# Shaping a nanobody against a Pam3 gp18 domain protein

The target was a cyanophage baseplate Pam3 plug gp18 domain-containing protein from Burkholderiales.

Target sequence: MIVIPVIDANDSLTEVELEGRIYFFQLSWNSEAELWTLSIENAYNEVIVAGIGLVPDTPLLARYRHLAVPPGELAALAPDRRNSISREALPAGQVALVYVESAEIADGTV

Starting nanobody (VHH) sequence: DVQLVESGGGLVQPGGSLRLSCAASGFTFSNYLMGWFRQAPGKEREFIGAISRSGGSAFYAVSVKGRFTISRDNSKNTLYLQMNSLRPEDTAVYYCAAKRIILSEMTMETYWGQGTLVTVSS

Predicted starting complex, target first:
Amino acid sequence: MIVIPVIDANDSLTEVELEGRIYFFQLSWNSEAELWTLSIENAYNEVIVAGIGLVPDTPLLARYRHLAVPPGELAALAPDRRNSISREALPAGQVALVYVESAEIADGTV
Amino acid sequence: DVQLVESGGGLVQPGGSLRLSCAASGFTFSNYLMGWFRQAPGKEREFIGAISRSGGSAFYAVSVKGRFTISRDNSKNTLYLQMNSLRPEDTAVYYCAAKRIILSEMTMETYWGQGTLVTVSS
């Protein structure tokens, strides 16, 4: 389980290594929609998926399995039943963006 | 029935240490990532840290990193929070949570404890 670093900026690009592969995570704040979005690029800076809305306590990659997304799962761990993540909550750490490796996912082993 | 019961809260002086426990029952503890959250009076609940299913990796909020340690004992169905170098700003109700990704439902299952109060004052 790996925490994704979040820079206190409206736009950022962060290199992450997930399960032996390099990805770039672009986090962007959309002030009009009041929403954090995530775009994922491969090691060559080619877009894999763009504009994933960060919704609390929801598997963020599950609906993109047909794309070359990381094989584990991303989730924004919320401290309560909030329905959104404020501009401040993510860089302040009130909500944590985490990657769970594919070996640690219990669901789907049936 | 699912239960998460926090214990070990109390009054402690600044610079002191305290160990919280979270006893789990009614579900397969080792299938859940576990986390600690806290809520200070008049504040929103905030994330403190989380630990993987096996206990092999943990991460922490910046405000507690280096002072707090999360551990778990899957044989006892218990999560722990060791709090060192406590400060008055650590005063809060501390909650444990169990979270599991359910890919077939495209959701995350969450169970919450009822909290234990920690007061840090001289």

The binder's CDR3 loop lay across target D57, P59, E73 and L77. Its CDR2 loop reached target M1 and E104, while its framework rested against target A78, P79 and A96. Residues are numbered sequentially along each chain, without an antibody numbering scheme.

All structures and outcomes described here are computed predictions, plausible but not verified by experiment. Each trial edited the best design so far, called the incumbent, and was compared with it.

## CDR2 and the middle of CDR3

Trial 1 combined I51V and S104G. Binder I51 grazed target M1, and S104 had no stable contact. With these edits, the binder was expected to bind less tightly. V51 still grazed target M1 and G104 stayed free. Elsewhere, binder L33 settled against target M1, while binder M106 left target A62. Contacts at the edited positions did not explain the decline.

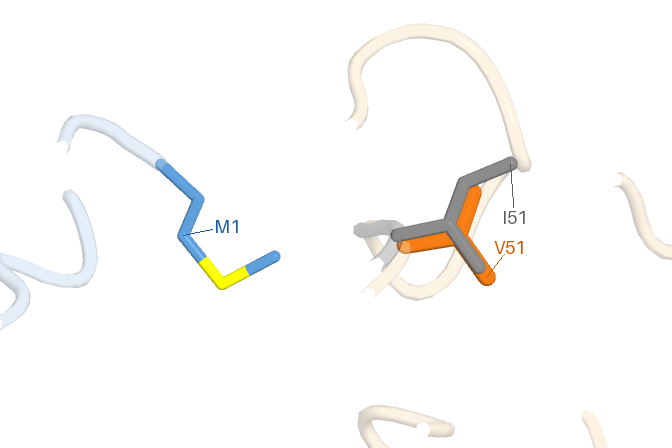
Binder edit I51V beside target M1, with the old side chain in gray, the new one in orange and the target in blue. Throughout, dashed lines are the polar contacts of just the one model drawn; the text goes by what most predictions agree on, which may be fewer bonds.

Trial 2 paired I102L with T107R. Binder I102 had no regular partner, and T107 only brushed target P59. Predicted recognition of the target was essentially intact, and the incumbent stayed. L102 remained free and R107 merely skimmed target D57, T58 and P59, suggesting that neither position contributed much.

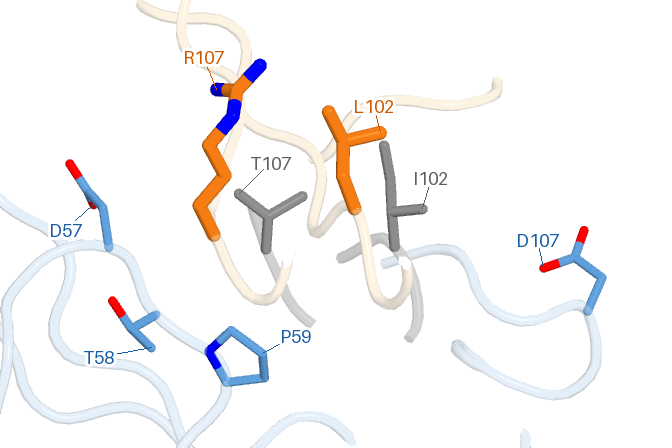
Binder edits T107R and I102L, with target D57, T58, P59 and D107.

Trial 3 introduced I51W and R53K. Binder I51 lightly touched target M1, and R53 hydrogen-bonded to the backbone of target E104. The prediction was that this variant, if tested, would come out behind the incumbent. W51 had no stable contact, and K53 only grazed target E104. Binder S57 lost its hydrogen bond to target M1. New hydrogen bonds from binder S52 and S54, to target M1 and E101 respectively, apparently did not compensate.

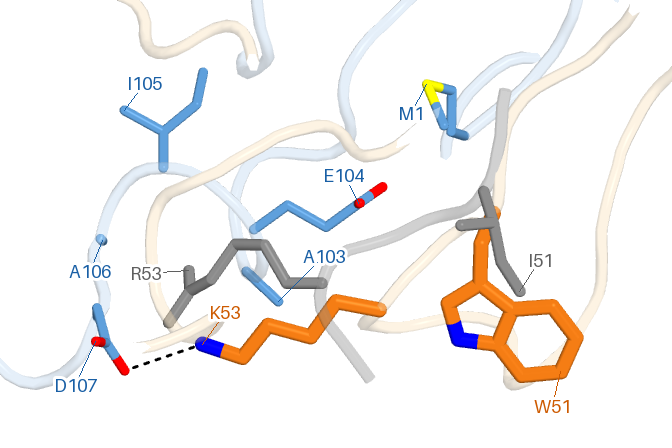
Binder edits R53K and I51W, with target M1 and A103 through D107.

Trial 4 made I101Y and I102H. Binder I101 rested on target P59 and E73, whereas I102 was free. The computed consequence was much worse binding. Y101 kept target P59 but exchanged E73 for V110, and H102 brushed target G108. An aromatic ring may have fitted poorly in the space used by isoleucine, although its effect was not isolated.

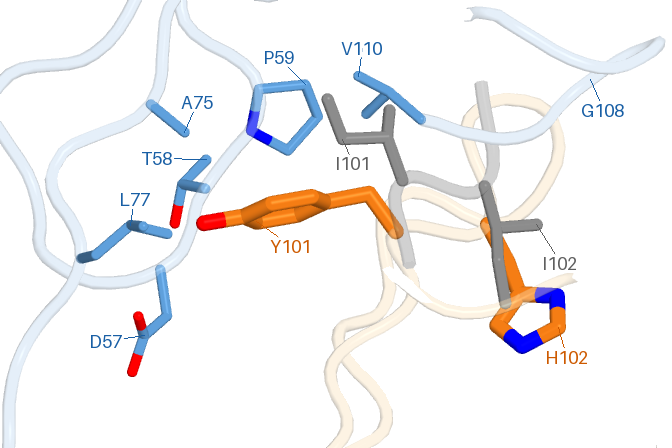
Binder edits I101Y and I102H, with target residues including P59, G108 and V110.

## Around target M1 and the D57 to R65 loop

Trial 5 brought together N31K, L33I and M108L. Binder N31 had no stable contact, L33 skimmed target M1, L77 and V100, and binder M108 lay against target D57 and L77. With these edits, the binder was expected to bind more tightly, and it became the incumbent.

L108 formed a backbone-to-backbone hydrogen bond with target D57 and nestled among target D57, T58, P59 and A75. Binder I33 pressed against target M1, and binder K31 grazed target G108. The shorter, branched leucine plausibly let the backbones approach each other, but the credit belonged to the edits jointly.

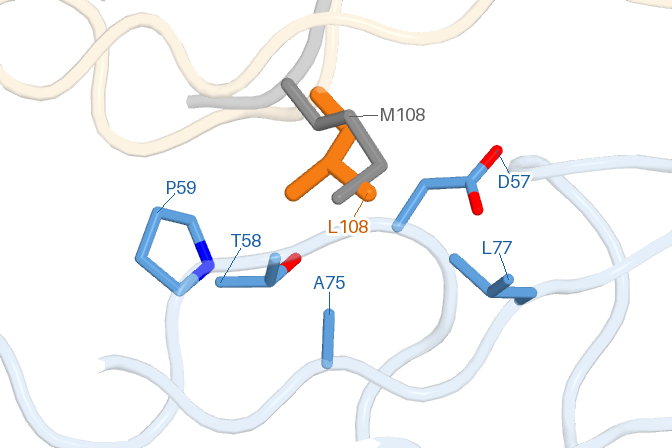
Binder edit M108L, with target D57, T58, P59, A75 and L77.

Trial 6 combined I33F, L103I and L108Y. Binder I33 touched target M1, binder L103 touched target P59, and L108 held its backbone bond to target D57. Predicted recognition was far poorer. The variant could not be placed reliably on the target, so its contacts were unknown. Crowding by one or both aromatic rings was a possible cause.

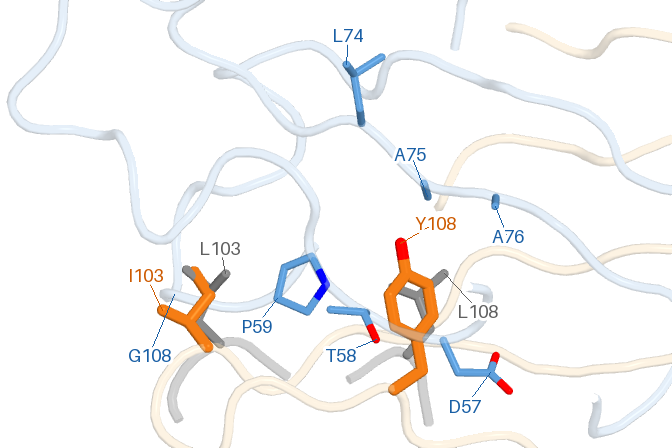
Binder edits L108Y and L103I, with target residues including D57, T58, P59 and A75.

Trial 7 paired S54T with L103E. Binder S54 had no regular partner, and L103 rested on target P59. If tested, this variant was expected to come out ahead of the incumbent, and both edits were carried forward. T54 stayed free, while E103 lay against target A62 and formed a salt bridge with target R65. That attraction probably outweighed repulsion from nearby target E73, though an indirect contribution from T54 could not be excluded.

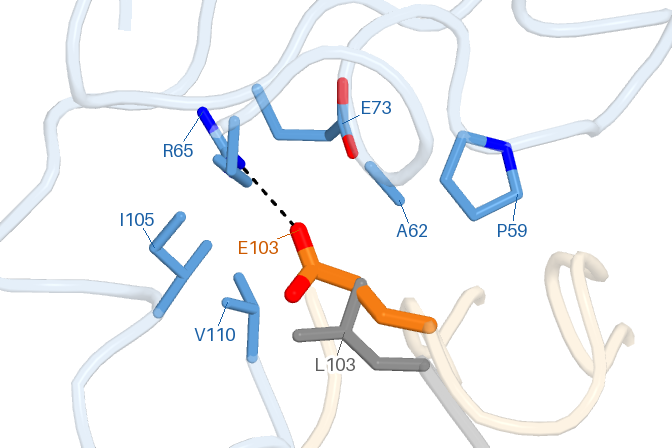
Binder edit L103E, with target residues including P59, A62, R65 and E73.

Trial 8 made I101V and L108F. Binder I101 touched target P59, E73 and V100, and binder L108 sat between target D57 to P59 and A75. The modelled consequence was a large loss of binding. V101 retained only target P59. F108 added target L77 but lost the backbone bond to target D57. Valine may have been too short to fill its site, and phenylalanine too bulky to let the backbones meet.

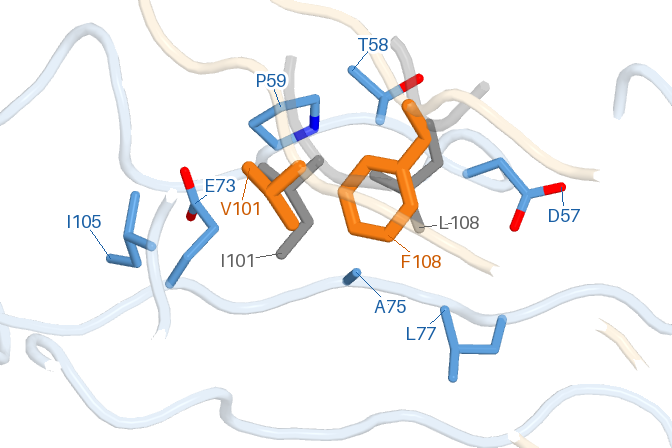
Binder edits L108F and I101V, with target residues including D57, P59, E73 and L77.

## The patches at target E104 and D57

Trial 9 introduced R53K and S57T. Binder R53 lay against target E104, bonded to its backbone and by now formed a salt bridge with target D107. Binder S57 bonded to the backbone of target M1. With these edits, weaker binding was expected. Both hydrogen bonds survived, but the salt bridge disappeared, as did a bond from binder R45 to the backbone of target P79. Lysine kept the charge but perhaps lacked arginine's reach and ability to serve several partners.

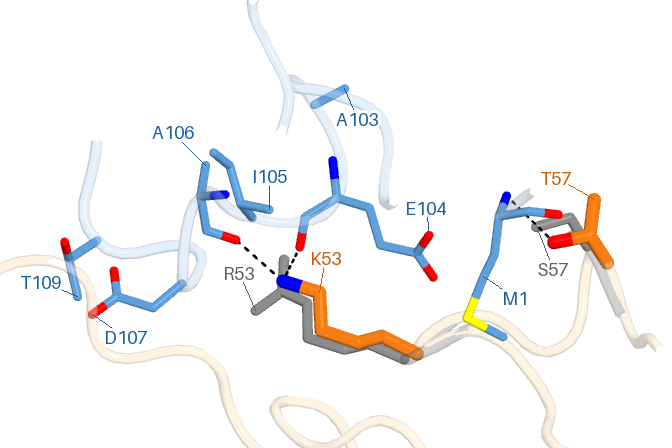
Binder edits R53K and S57T, with target residues including M1, E104 and D107.

Trial 10 combined F59N and L108W. Binder F59 covered target M1, V3 and V98, while binder L108 occupied its niche beside target D57. Predicted recognition was much poorer, and no dependable arrangement of the complex emerged. Polar asparagine would cover a hydrophobic patch badly, and tryptophan might overfill the niche. Either could have been responsible.

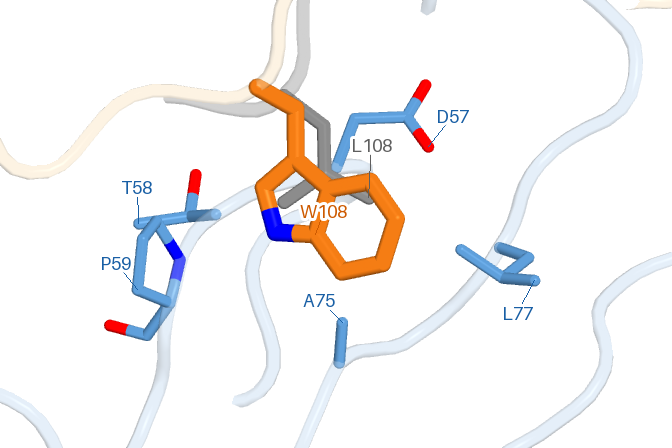
Binder edit L108W, with target D57, T58, P59, A75 and L77.

Trial 11 made S52D, R53Y and L108E. Binder S52 skimmed target M1 and E104, binder R53 engaged target E104 and D107, and binder L108 bonded to target D57. In a test, this variant was expected to fall far behind the incumbent. Its position on the target was uncertain. Charge repulsion was a reasonable suspicion, since the edits removed a positive charge and added negative ones near acidic target residues.

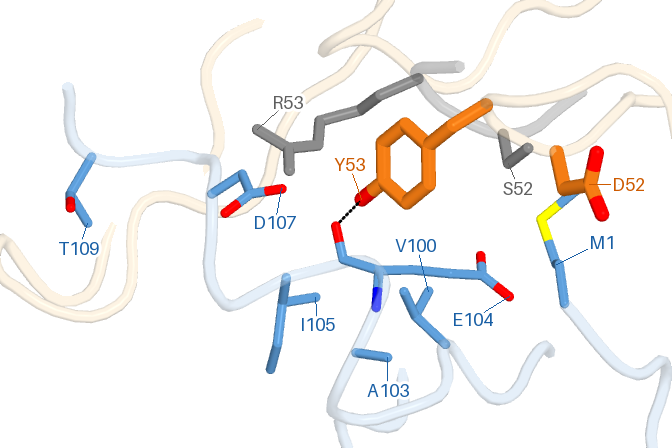
Binder edits R53Y and S52D, with target residues including M1, E104 and D107.

Trial 12 brought together I33L, R100G and E103G. Binder I33 rested on target M1 and V100, binder R100 brushed target T109 and V110, and binder E103 paired with target R65. The computed consequence was far worse binding, with no trustworthy bound structure. The edits removed the salt-bridging side chain, and the glycines may also have made CDR3 too flexible.

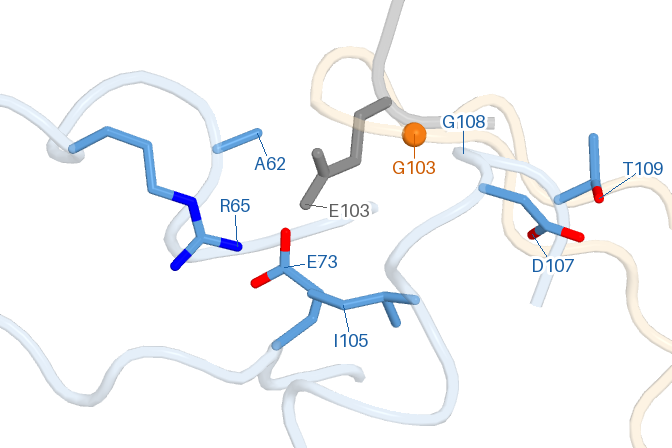
Binder edit E103G, laid onto the earlier design's pose, with target residues including A62, R65 and E73.

Trial 13 paired R53G with L108M. Binder R53 held target E104 and D107, and binder L108 made the backbone bond to target D57. With these edits, the binder was expected to bind less tightly. G53 had no lasting contact, and M108 returned to touching target D57 and L77 without the backbone bond. Binder E44 also lost its salt bridge with target R82. Any of these losses could have contributed.

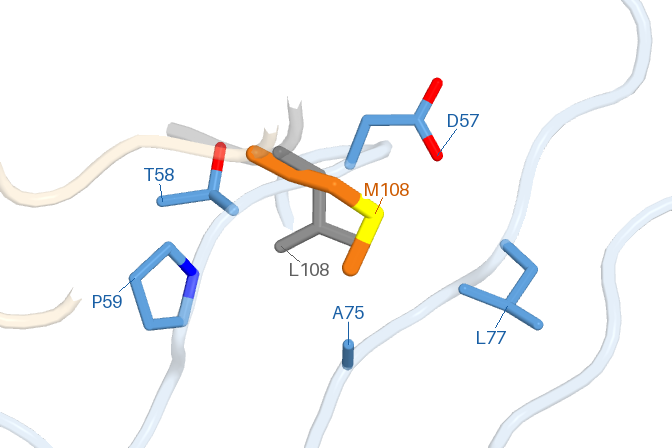
Binder edit L108M, with target D57, T58, P59, A75 and L77.

Trial 14 introduced S52M, R53Y and R100S. Binder R53 engaged target E104 and D107, while binder S52 grazed target M1 and E104, and binder R100 grazed target T109 and V110. Predicted recognition was far poorer, and contacts could not be assigned. As in trial 11, tyrosine could not have supplied arginine's salt bridge, but the accompanying edits obscured its share of the loss.

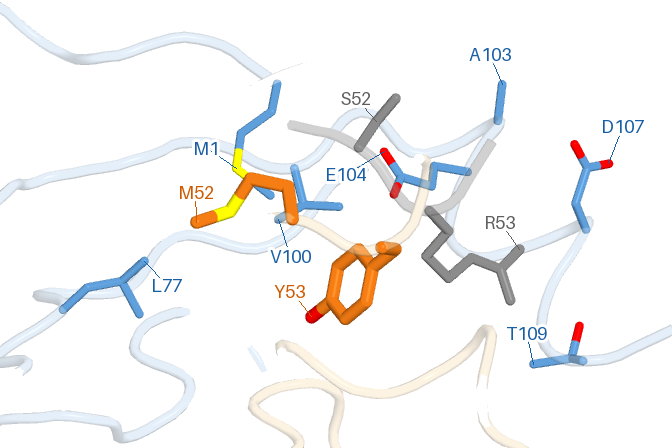
Binder edits R53Y and S52M, with target residues including M1, E104 and D107.

Trial 15 combined S52G, R53K and L108R. Binder S52 and R53 lay at target E104, and binder L108 at target D57. If tested, this variant was expected to trail the incumbent by a wide margin. No reliable binding geometry emerged. A long, charged arginine may have suited leucine's compact niche poorly, and R53K had already appeared in designs predicted to be weaker.

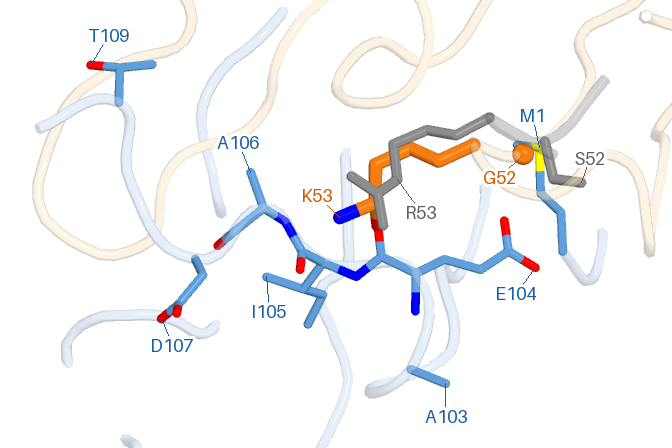
Binder edits R53K and S52G, with target residues including M1, E104 and D107.

## The CDR3 face

Trial 16 made R100M and L108V. Binder R100 skimmed target T109 and V110, and binder L108 touched target D57, T58, P59 and A75. The modelled consequence was that binding roughly held, and the incumbent stayed. M100 had no stable contact. V108 kept the backbone bond to target D57 and lay against target D57, T58 and L77. A smaller branched side chain thus seemed acceptable there, and the charge at binder position 100 seemed dispensable.

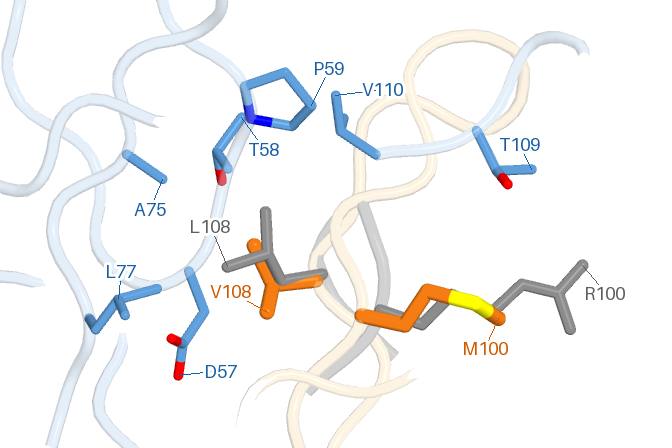
Binder edits L108V and R100M, with target residues including D57, T58, L77 and V110.

Trial 17 paired I101Y with M106N. Binder I101 rested on target P59, E73 and V100, and binder M106 on target A62. With these edits, the binder was expected to bind much less tightly. Its placement was too uncertain to show contacts. The result echoed trial 4, again suggesting that tyrosine fitted position 101 poorly, although asparagine may also have weakened packing against target A62.

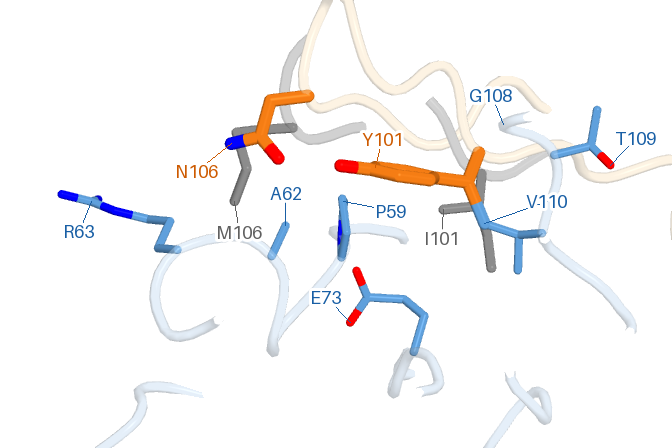
Binder edits I101Y and M106N, with target residues including P59, A62, R63 and E73.

Trial 18 introduced K99Y and M106Y. Binder K99 formed a salt bridge with target D57, touched target L77 and hydrogen-bonded to the backbone of target A78. Binder M106 lay on target A62. Predicted recognition was better, and this variant became the incumbent.

Y99 gave up the salt bridge but kept lysine's other contacts. Y106 covered target A62 and R63 and made a backbone hydrogen bond with target T58. Binder W112 gained bonds to the backbone of target A78 and P79, while binder E44 lost its salt bridge with target R82. Broader packing and new hydrogen bonds apparently outweighed the lost charge pairs, though neither tyrosine was tried alone.

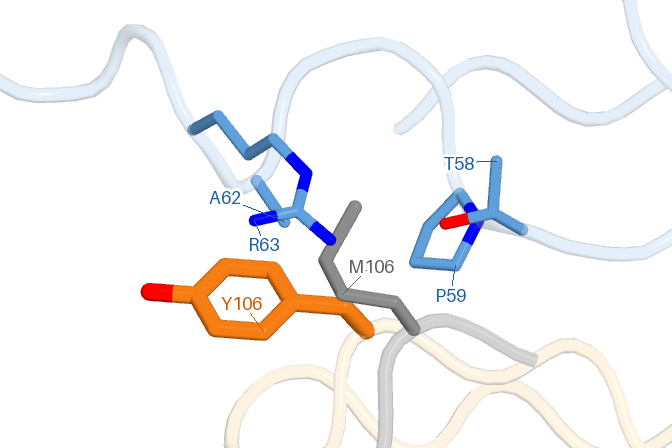
Binder edit M106Y, with target T58, P59, A62 and R63.

## The whole interface

The best design came from trial 18 and carried N31K, L33I, S54T, K99Y, L103E, M106Y and M108L. It was predicted to bind far better than the starting nanobody, and its interface was modelled with confidence.

Final sequence: DVQLVESGGGLVQPGGSLRLSCAASGFTFSKYIMGWFRQAPGKEREFIGAISRTGGSAFYAVSVKGRFTISRDNSKNTLYLQMNSLRPEDTAVYYCAAYRIIESEYTLETYWGQGTLVTVSS

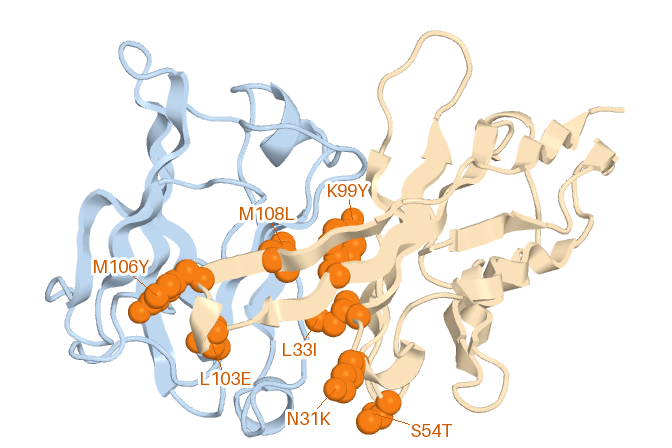
The final complex, with the target in pale blue, the binder in pale orange and side chains that differ from the start as orange spheres.

In the binder's CDR3, the predictions favored a compact, branched side chain at 108, leucine or valine, which allowed the backbone bond to target D57. They favored isoleucine at 101 against target E73 and V100, glutamate at 103 facing target R65, and tyrosines at 99 and 106 against target L77 and A62 respectively.

Elsewhere in the binder, they favored arginine at 53 beside target E104, and isoleucine at 33 and phenylalanine at 59 around target M1. Framework residues F37, R45 and W112 gathered around target P79, and F47 lay on target A96, but none of these was varied.

Because edits always came in groups, each preference remained an inference. The predictions argued against aromatic or charged residues at binder position 108, tyrosine or valine at 101, glycines at 100 and 103 together, and replacing R53, even with lysine.